Researcher: The target is the rhodanese domain of tRNA 2-selenouridine synthase from Pseudomonas savastanoi pv. phaseolicola.

Target sequence: FLNDVPMMDARAPVEFSKGAFPGVINLPLMNDIERQKVGTCYKQHGQDAAIQLGHQLVCGQVKDERVNAWVEFAKANPDGYLYCFRGGLRSQTVQRWLKDAGVDYPRIIGGYKAMRTFLLDTLH

Starting minibinder: MSMREIAKNLLLNMSKDFDAAMARYKKMDPFDVEGLKKEAGAILQKYLKKLAKVASGKDAERAAMALAMLHEAFVEDAVEIHEKREAARKANQ

Modeller: All structures and binding effects here are computed, not measured.

Researcher: What does M3I/A66R do to the binder?

Modeller: M3, in helix 1, has no steady target contact; A66, in helix 3, grazes target L2 and L119. The pair is predicted to strengthen binding and becomes the reference, the design to build on and compare against. I3 meets target F1 and L2, while R66 lies against L119 and L123 and hydrogen-bonds to T122 and the N3 backbone. Either change could be responsible.

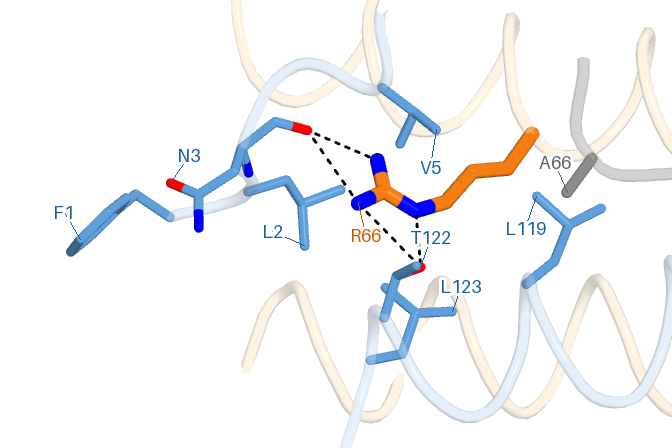
A66R near target N3, L119, T122 and L123, with the old side chain gray, the new orange and target residues blue. Here and below, any dashes link polar atoms that lie close in one sampled model; the text counts only contacts that most of the models share.

Researcher: And R62K, in helix 3?

Modeller: R62 touches target L2 and N3 and forms a salt bridge with D4. Predicted binding is about the same, so the reference stays. Lysine keeps the bridge and a hydrogen bond to the L2 backbone, apparently doing much the same job.

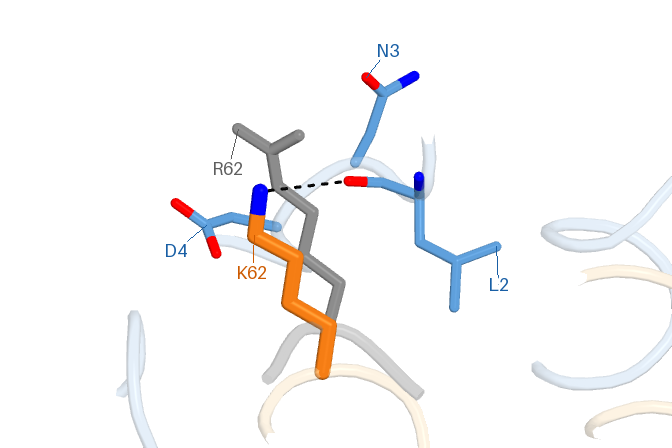
R62K beside target L2, N3 and D4.

Researcher: What about S15I, in helix 1?

Modeller: S15 hydrogen-bonds to target Y112 and R116. The variant is less likely to bind, by the model. No reliable pose emerges, but losing serine's hydroxyl is a plausible cause.

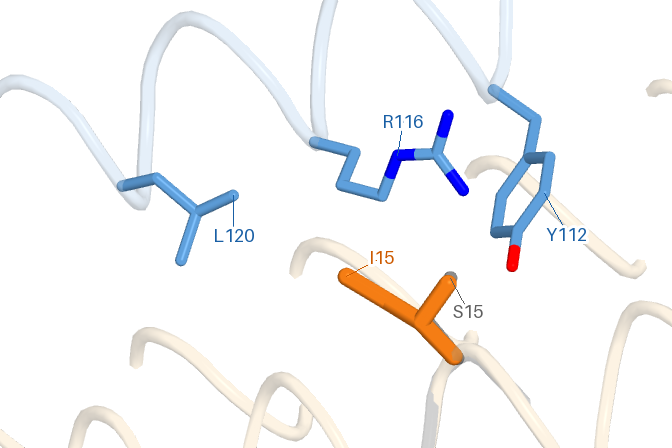
S15I laid onto the earlier design's pose, near target Y112, R116 and L120.

Researcher: How does E61I/L70I fare?

Modeller: On helix 3, E61 brushes target P22, and L70 rests against Y112, M115, R116 and L119. This design is predicted to bind more weakly. I61 has no steady partner, I70 loses target M115, and binder S15 loses hydrogen bonds. Isoleucine's early branch may fit poorly at 70, though neither change is isolated.

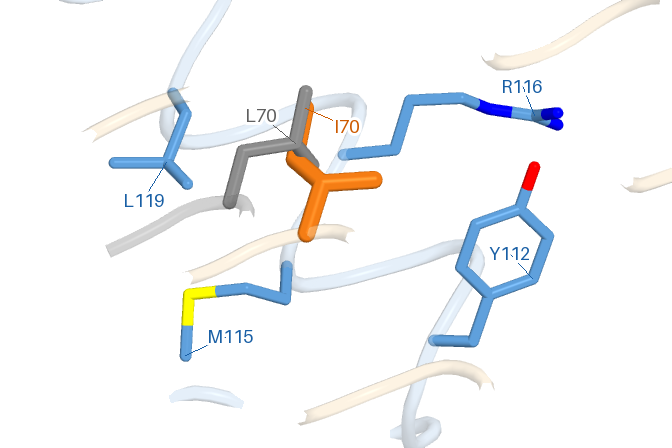
L70I among target Y112, M115, R116 and L119.

Researcher: And A7R/L11E, in helix 1?

Modeller: A7 touches target L123, and L11 covers L119 and L120. By the model, the pair makes binding less likely. The pose is uncertain; charges probably suit this leucine patch poorly, but either change could be at fault.

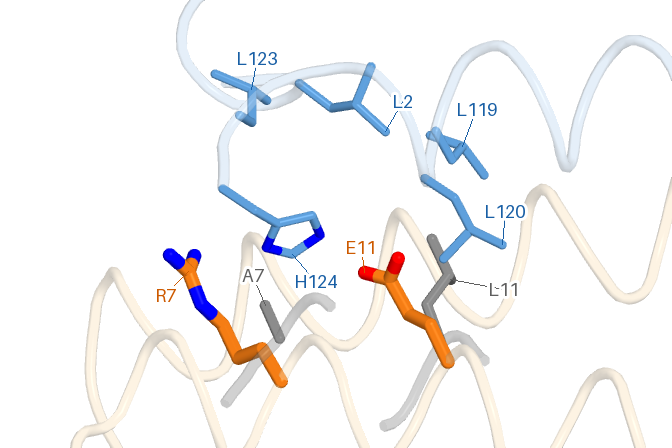
A7R/L11E near target L119, L120 and L123.

Researcher: What happens with E76M?

Modeller: E76, in helix 3, contacts target F85 and forms a salt bridge with R86. The variant is predicted to bind far more tightly and becomes the reference. The pose shifts, M76 settles against target A20, F21 and F85, and binder R66 gains a salt bridge with target D4. A flexible, nonpolar chain seems to suit these aromatic rings better than a charge.

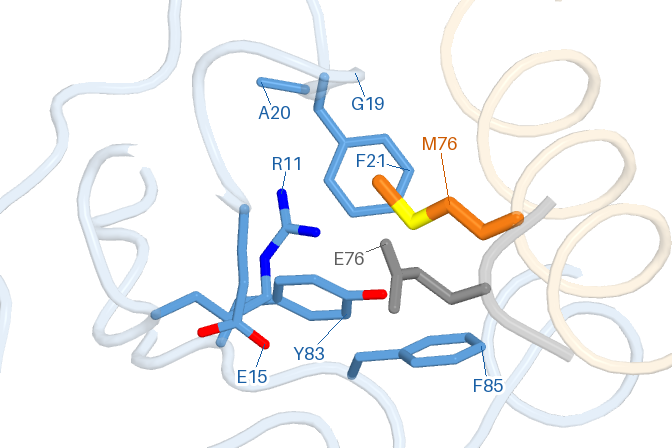
E76M near target A20, F21, Y83 and F85.

Researcher: And M76R, at that same spot?

Modeller: Replacing the methionine against target A20, F21 and F85 is predicted to weaken binding. R76 touches F21 and hydrogen-bonds to the G19 backbone, but sits near target R11. Repulsion and lost nonpolar contact probably outweigh the new bond.

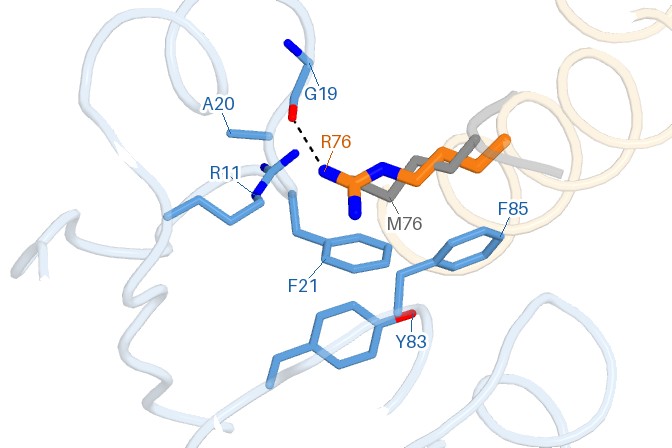
M76R near target R11, G19 and F21.

Researcher: What does R66M do?

Modeller: R66 pairs with target D4, hydrogen-bonds to L119 and T122, and leans on L123. With methionine, the design is far less likely to bind, by the model. M66 still touches L119, T122 and L123, but without the salt bridge or hydrogen bonds, suggesting that arginine's charged tip matters.

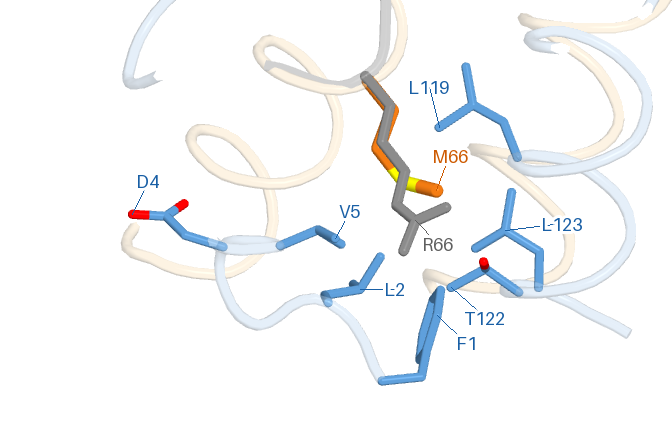
R66M near target D4, L119, T122 and L123.

Researcher: How about S15L?

Modeller: S15 still hydrogen-bonds to target Y112 and R116 in the reference. Leucine is predicted to weaken binding greatly. It touches both and L120, but serine's bonds disappear, and binder F18 and D19 lose interactions with Y112. As with isoleucine, nonpolar bulk seems a poor substitute for a small polar group.

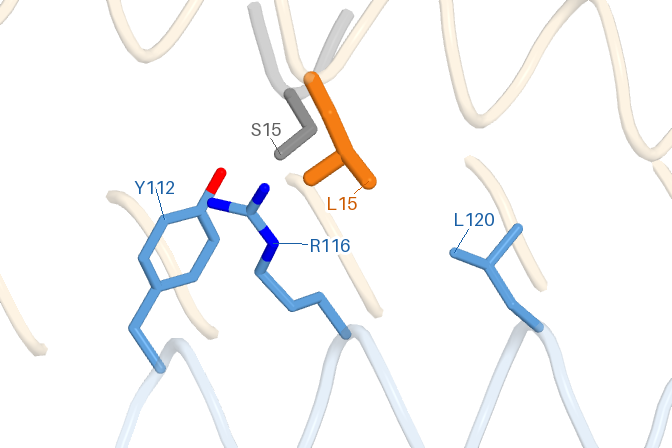
S15L beside target Y112, R116 and L120.

Researcher: And M65N?

Modeller: M65, in helix 3, lies against target F1, N3 and P22. The variant is more likely to bind, by the model, and becomes the reference. N65 hydrogen-bonds to target N3, and binder E72 gains a bond to the target's A20 backbone. A short amide may be a better partner for N3.

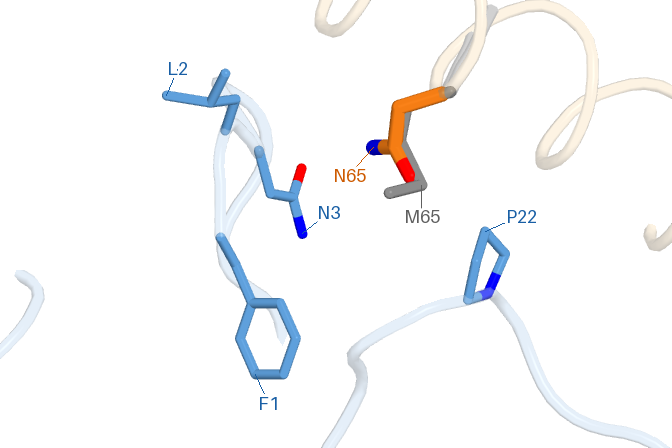
M65N near target F1, N3 and P22.

Researcher: What comes of M76I?

Modeller: M76 now contacts target A20, F21, Y83 and F85. The isoleucine version is predicted to bind far more weakly. I76 reaches only G19 and F85, and binder D77 loses its hydrogen bond to the target's Y112 backbone. Being nonpolar appears insufficient without methionine's reach and flexibility.

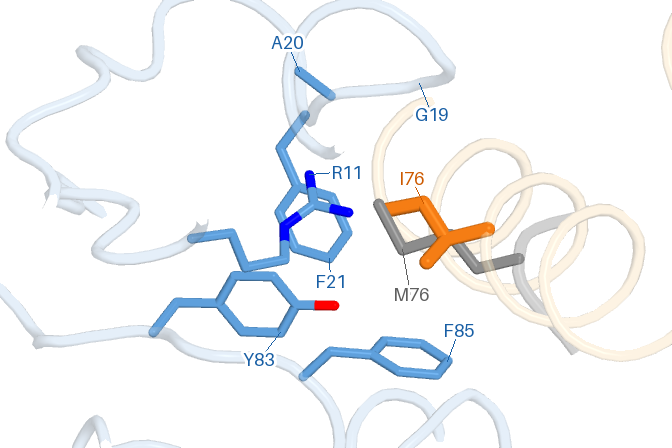
M76I near target G19, A20, F21, Y83 and F85.

Researcher: And F74M, in helix 3?

Modeller: F74 rests on target Y112. Predicted binding hardly moves, and the reference stands. M74 touches the same tyrosine, so a ring seems unnecessary here.

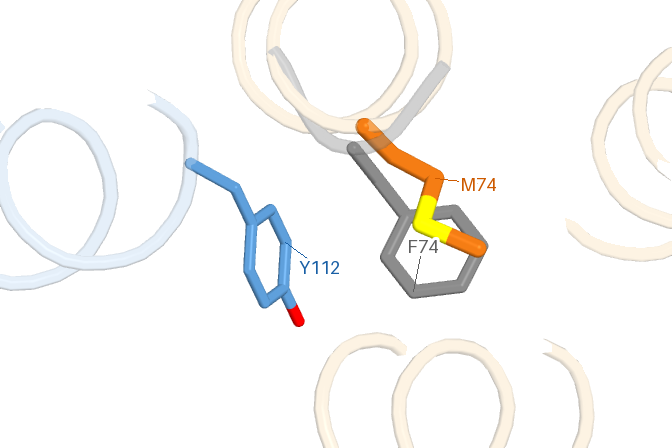
F74M beside target Y112.

Researcher: What about its neighbour, with A73D?

Modeller: A73 nestles against target F21, Y112 and M115. Binding becomes much less likely, by the model. D73 hydrogen-bonds to target Y83 and the G111 backbone and touches F85 and M115. Burying a charge probably costs more than those bonds repay.

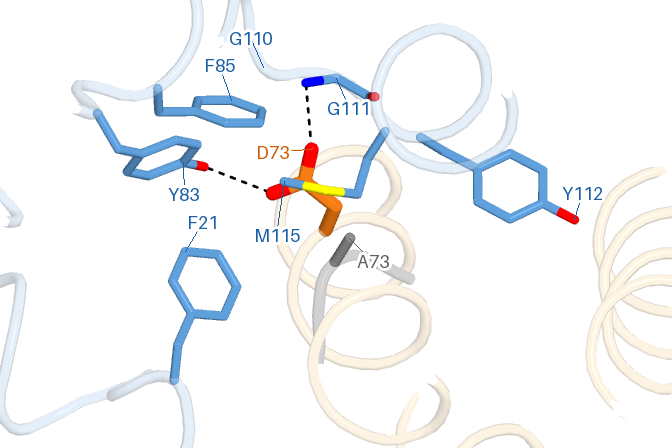
A73D among target F21, Y83, F85, G111, Y112 and M115.

Researcher: How does R62H compare?

Modeller: R62 now touches target L2 and D4. Modelled binding is similar, so arginine stays. H62 keeps both contacts, adds N3 and hydrogen-bonds to the L2 backbone. Together with lysine, this suggests a tolerant position.

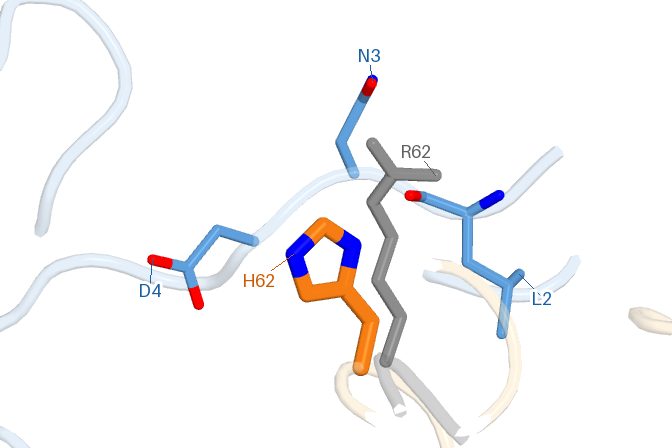
R62H beside target L2, N3 and D4.

Researcher: And K58E, in helix 3?

Modeller: K58 leans on target L2. Reversing the charge leaves predicted binding level and the reference unchanged. E58 also touches L2, so the contact probably depends little on charge.

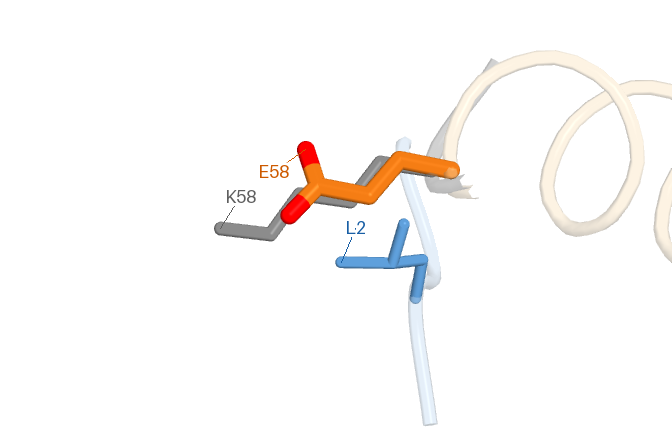
K58E beside target L2.

Researcher: What does E72Y do?

Modeller: E72, in helix 3, lies along target G19, A20 and F21, hydrogen-bonding to the A20 backbone. Tyrosine is predicted to weaken binding sharply. Y72 keeps those contacts and adds a bond to the G19 backbone, while binder M76 loses target A20. Crowding is possible, but the contacts don't explain so large a drop.

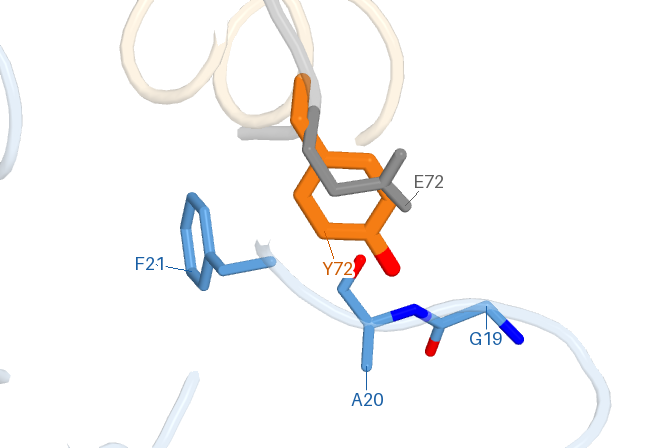
E72Y along target G19, A20 and F21.

Researcher: And A7M?

Modeller: Binder A7 touches target L123. The change is predicted to make little difference and isn't kept. Methionine meets the same leucine, so there seems to be room for it but little to gain.

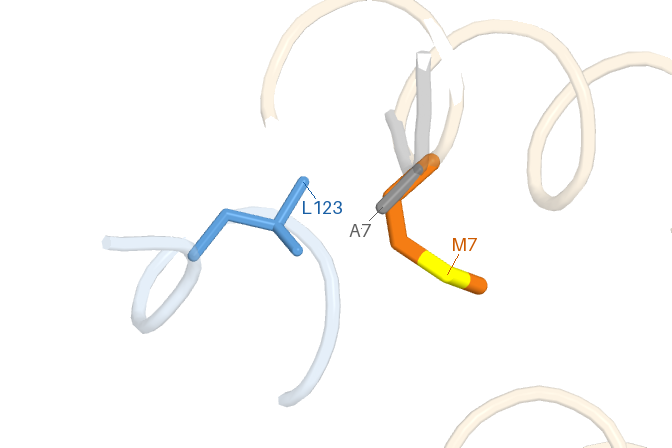
A7M beside target L123.

Researcher: What about H82Y?

Modeller: H82, in helix 3, makes no lasting target contact. Predicted binding holds steady in this round, as does the reference. Y82 also stays clear of the target, which likely explains it.

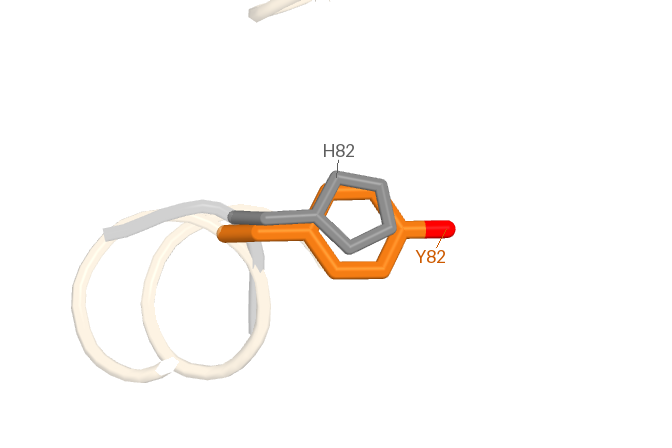
H82Y, with no target residue close enough to draw.

Researcher: And E72Q?

Modeller: E72 lines the target loop from G19 to F21. Expected binding is about the same, so glutamate stays. Q72 touches A20 and F21 without the backbone hydrogen bond. Given the tyrosine result, size may matter more here than charge or that bond.

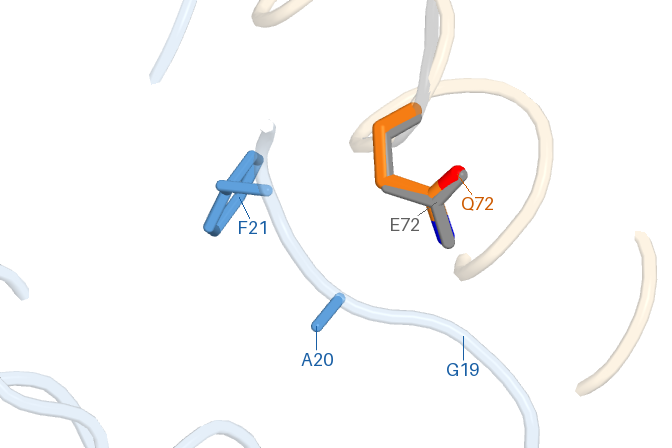
E72Q along target G19, A20 and F21.

Researcher: Which design ranks best overall?

Modeller: The one carrying M3I/M65N/A66R/E76M, which is predicted to bind far more tightly than the start and has a confidently modelled interface.

Final sequence: MSIREIAKNLLLNMSKDFDAAMARYKKMDPFDVEGLKKEAGAILQKYLKKLAKVASGKDAERAANRLAMLHEAFVMDAVEIHEKREAARKANQ

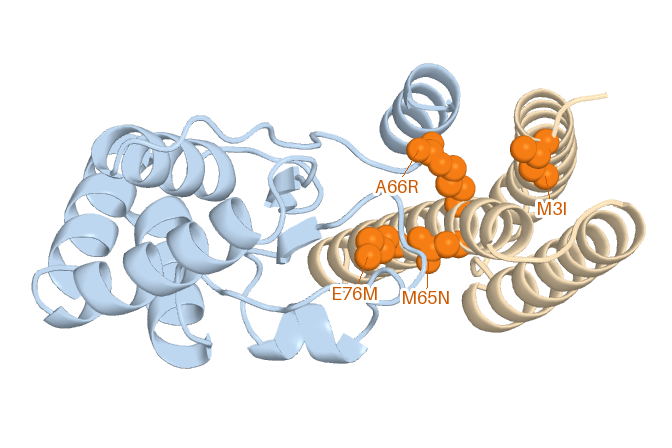
The final complex, with the target pale blue, the binder pale orange and side chains that differ from the start as orange spheres.

Researcher: What does this target want from a binder?

Modeller: The predictions favor a nonpolar core with well-placed polar anchors. On binder helix 3, that means flexible methionine at 76 against target F21, Y83 and F85, arginine at 66 for D4 and T122, and asparagine at 65 for N3. Binder M69, L70 and small A73 cover the surface around target Y112, M115 and L119, while binder D77 and E80 pair with target R86. On helix 1, they favor a small hydrogen-bonding serine at 15 for target Y112 and R116, and nonpolar residues facing L120 and L123.

Binder positions 58, 62, 74 and 82 tolerate the changes tried. The predictions argue against nonpolar bulk at 15, losing arginine's tip at 66, a large ring at 72, an acid at 73, charge or early branching at 76, and charging 7 and 11 together.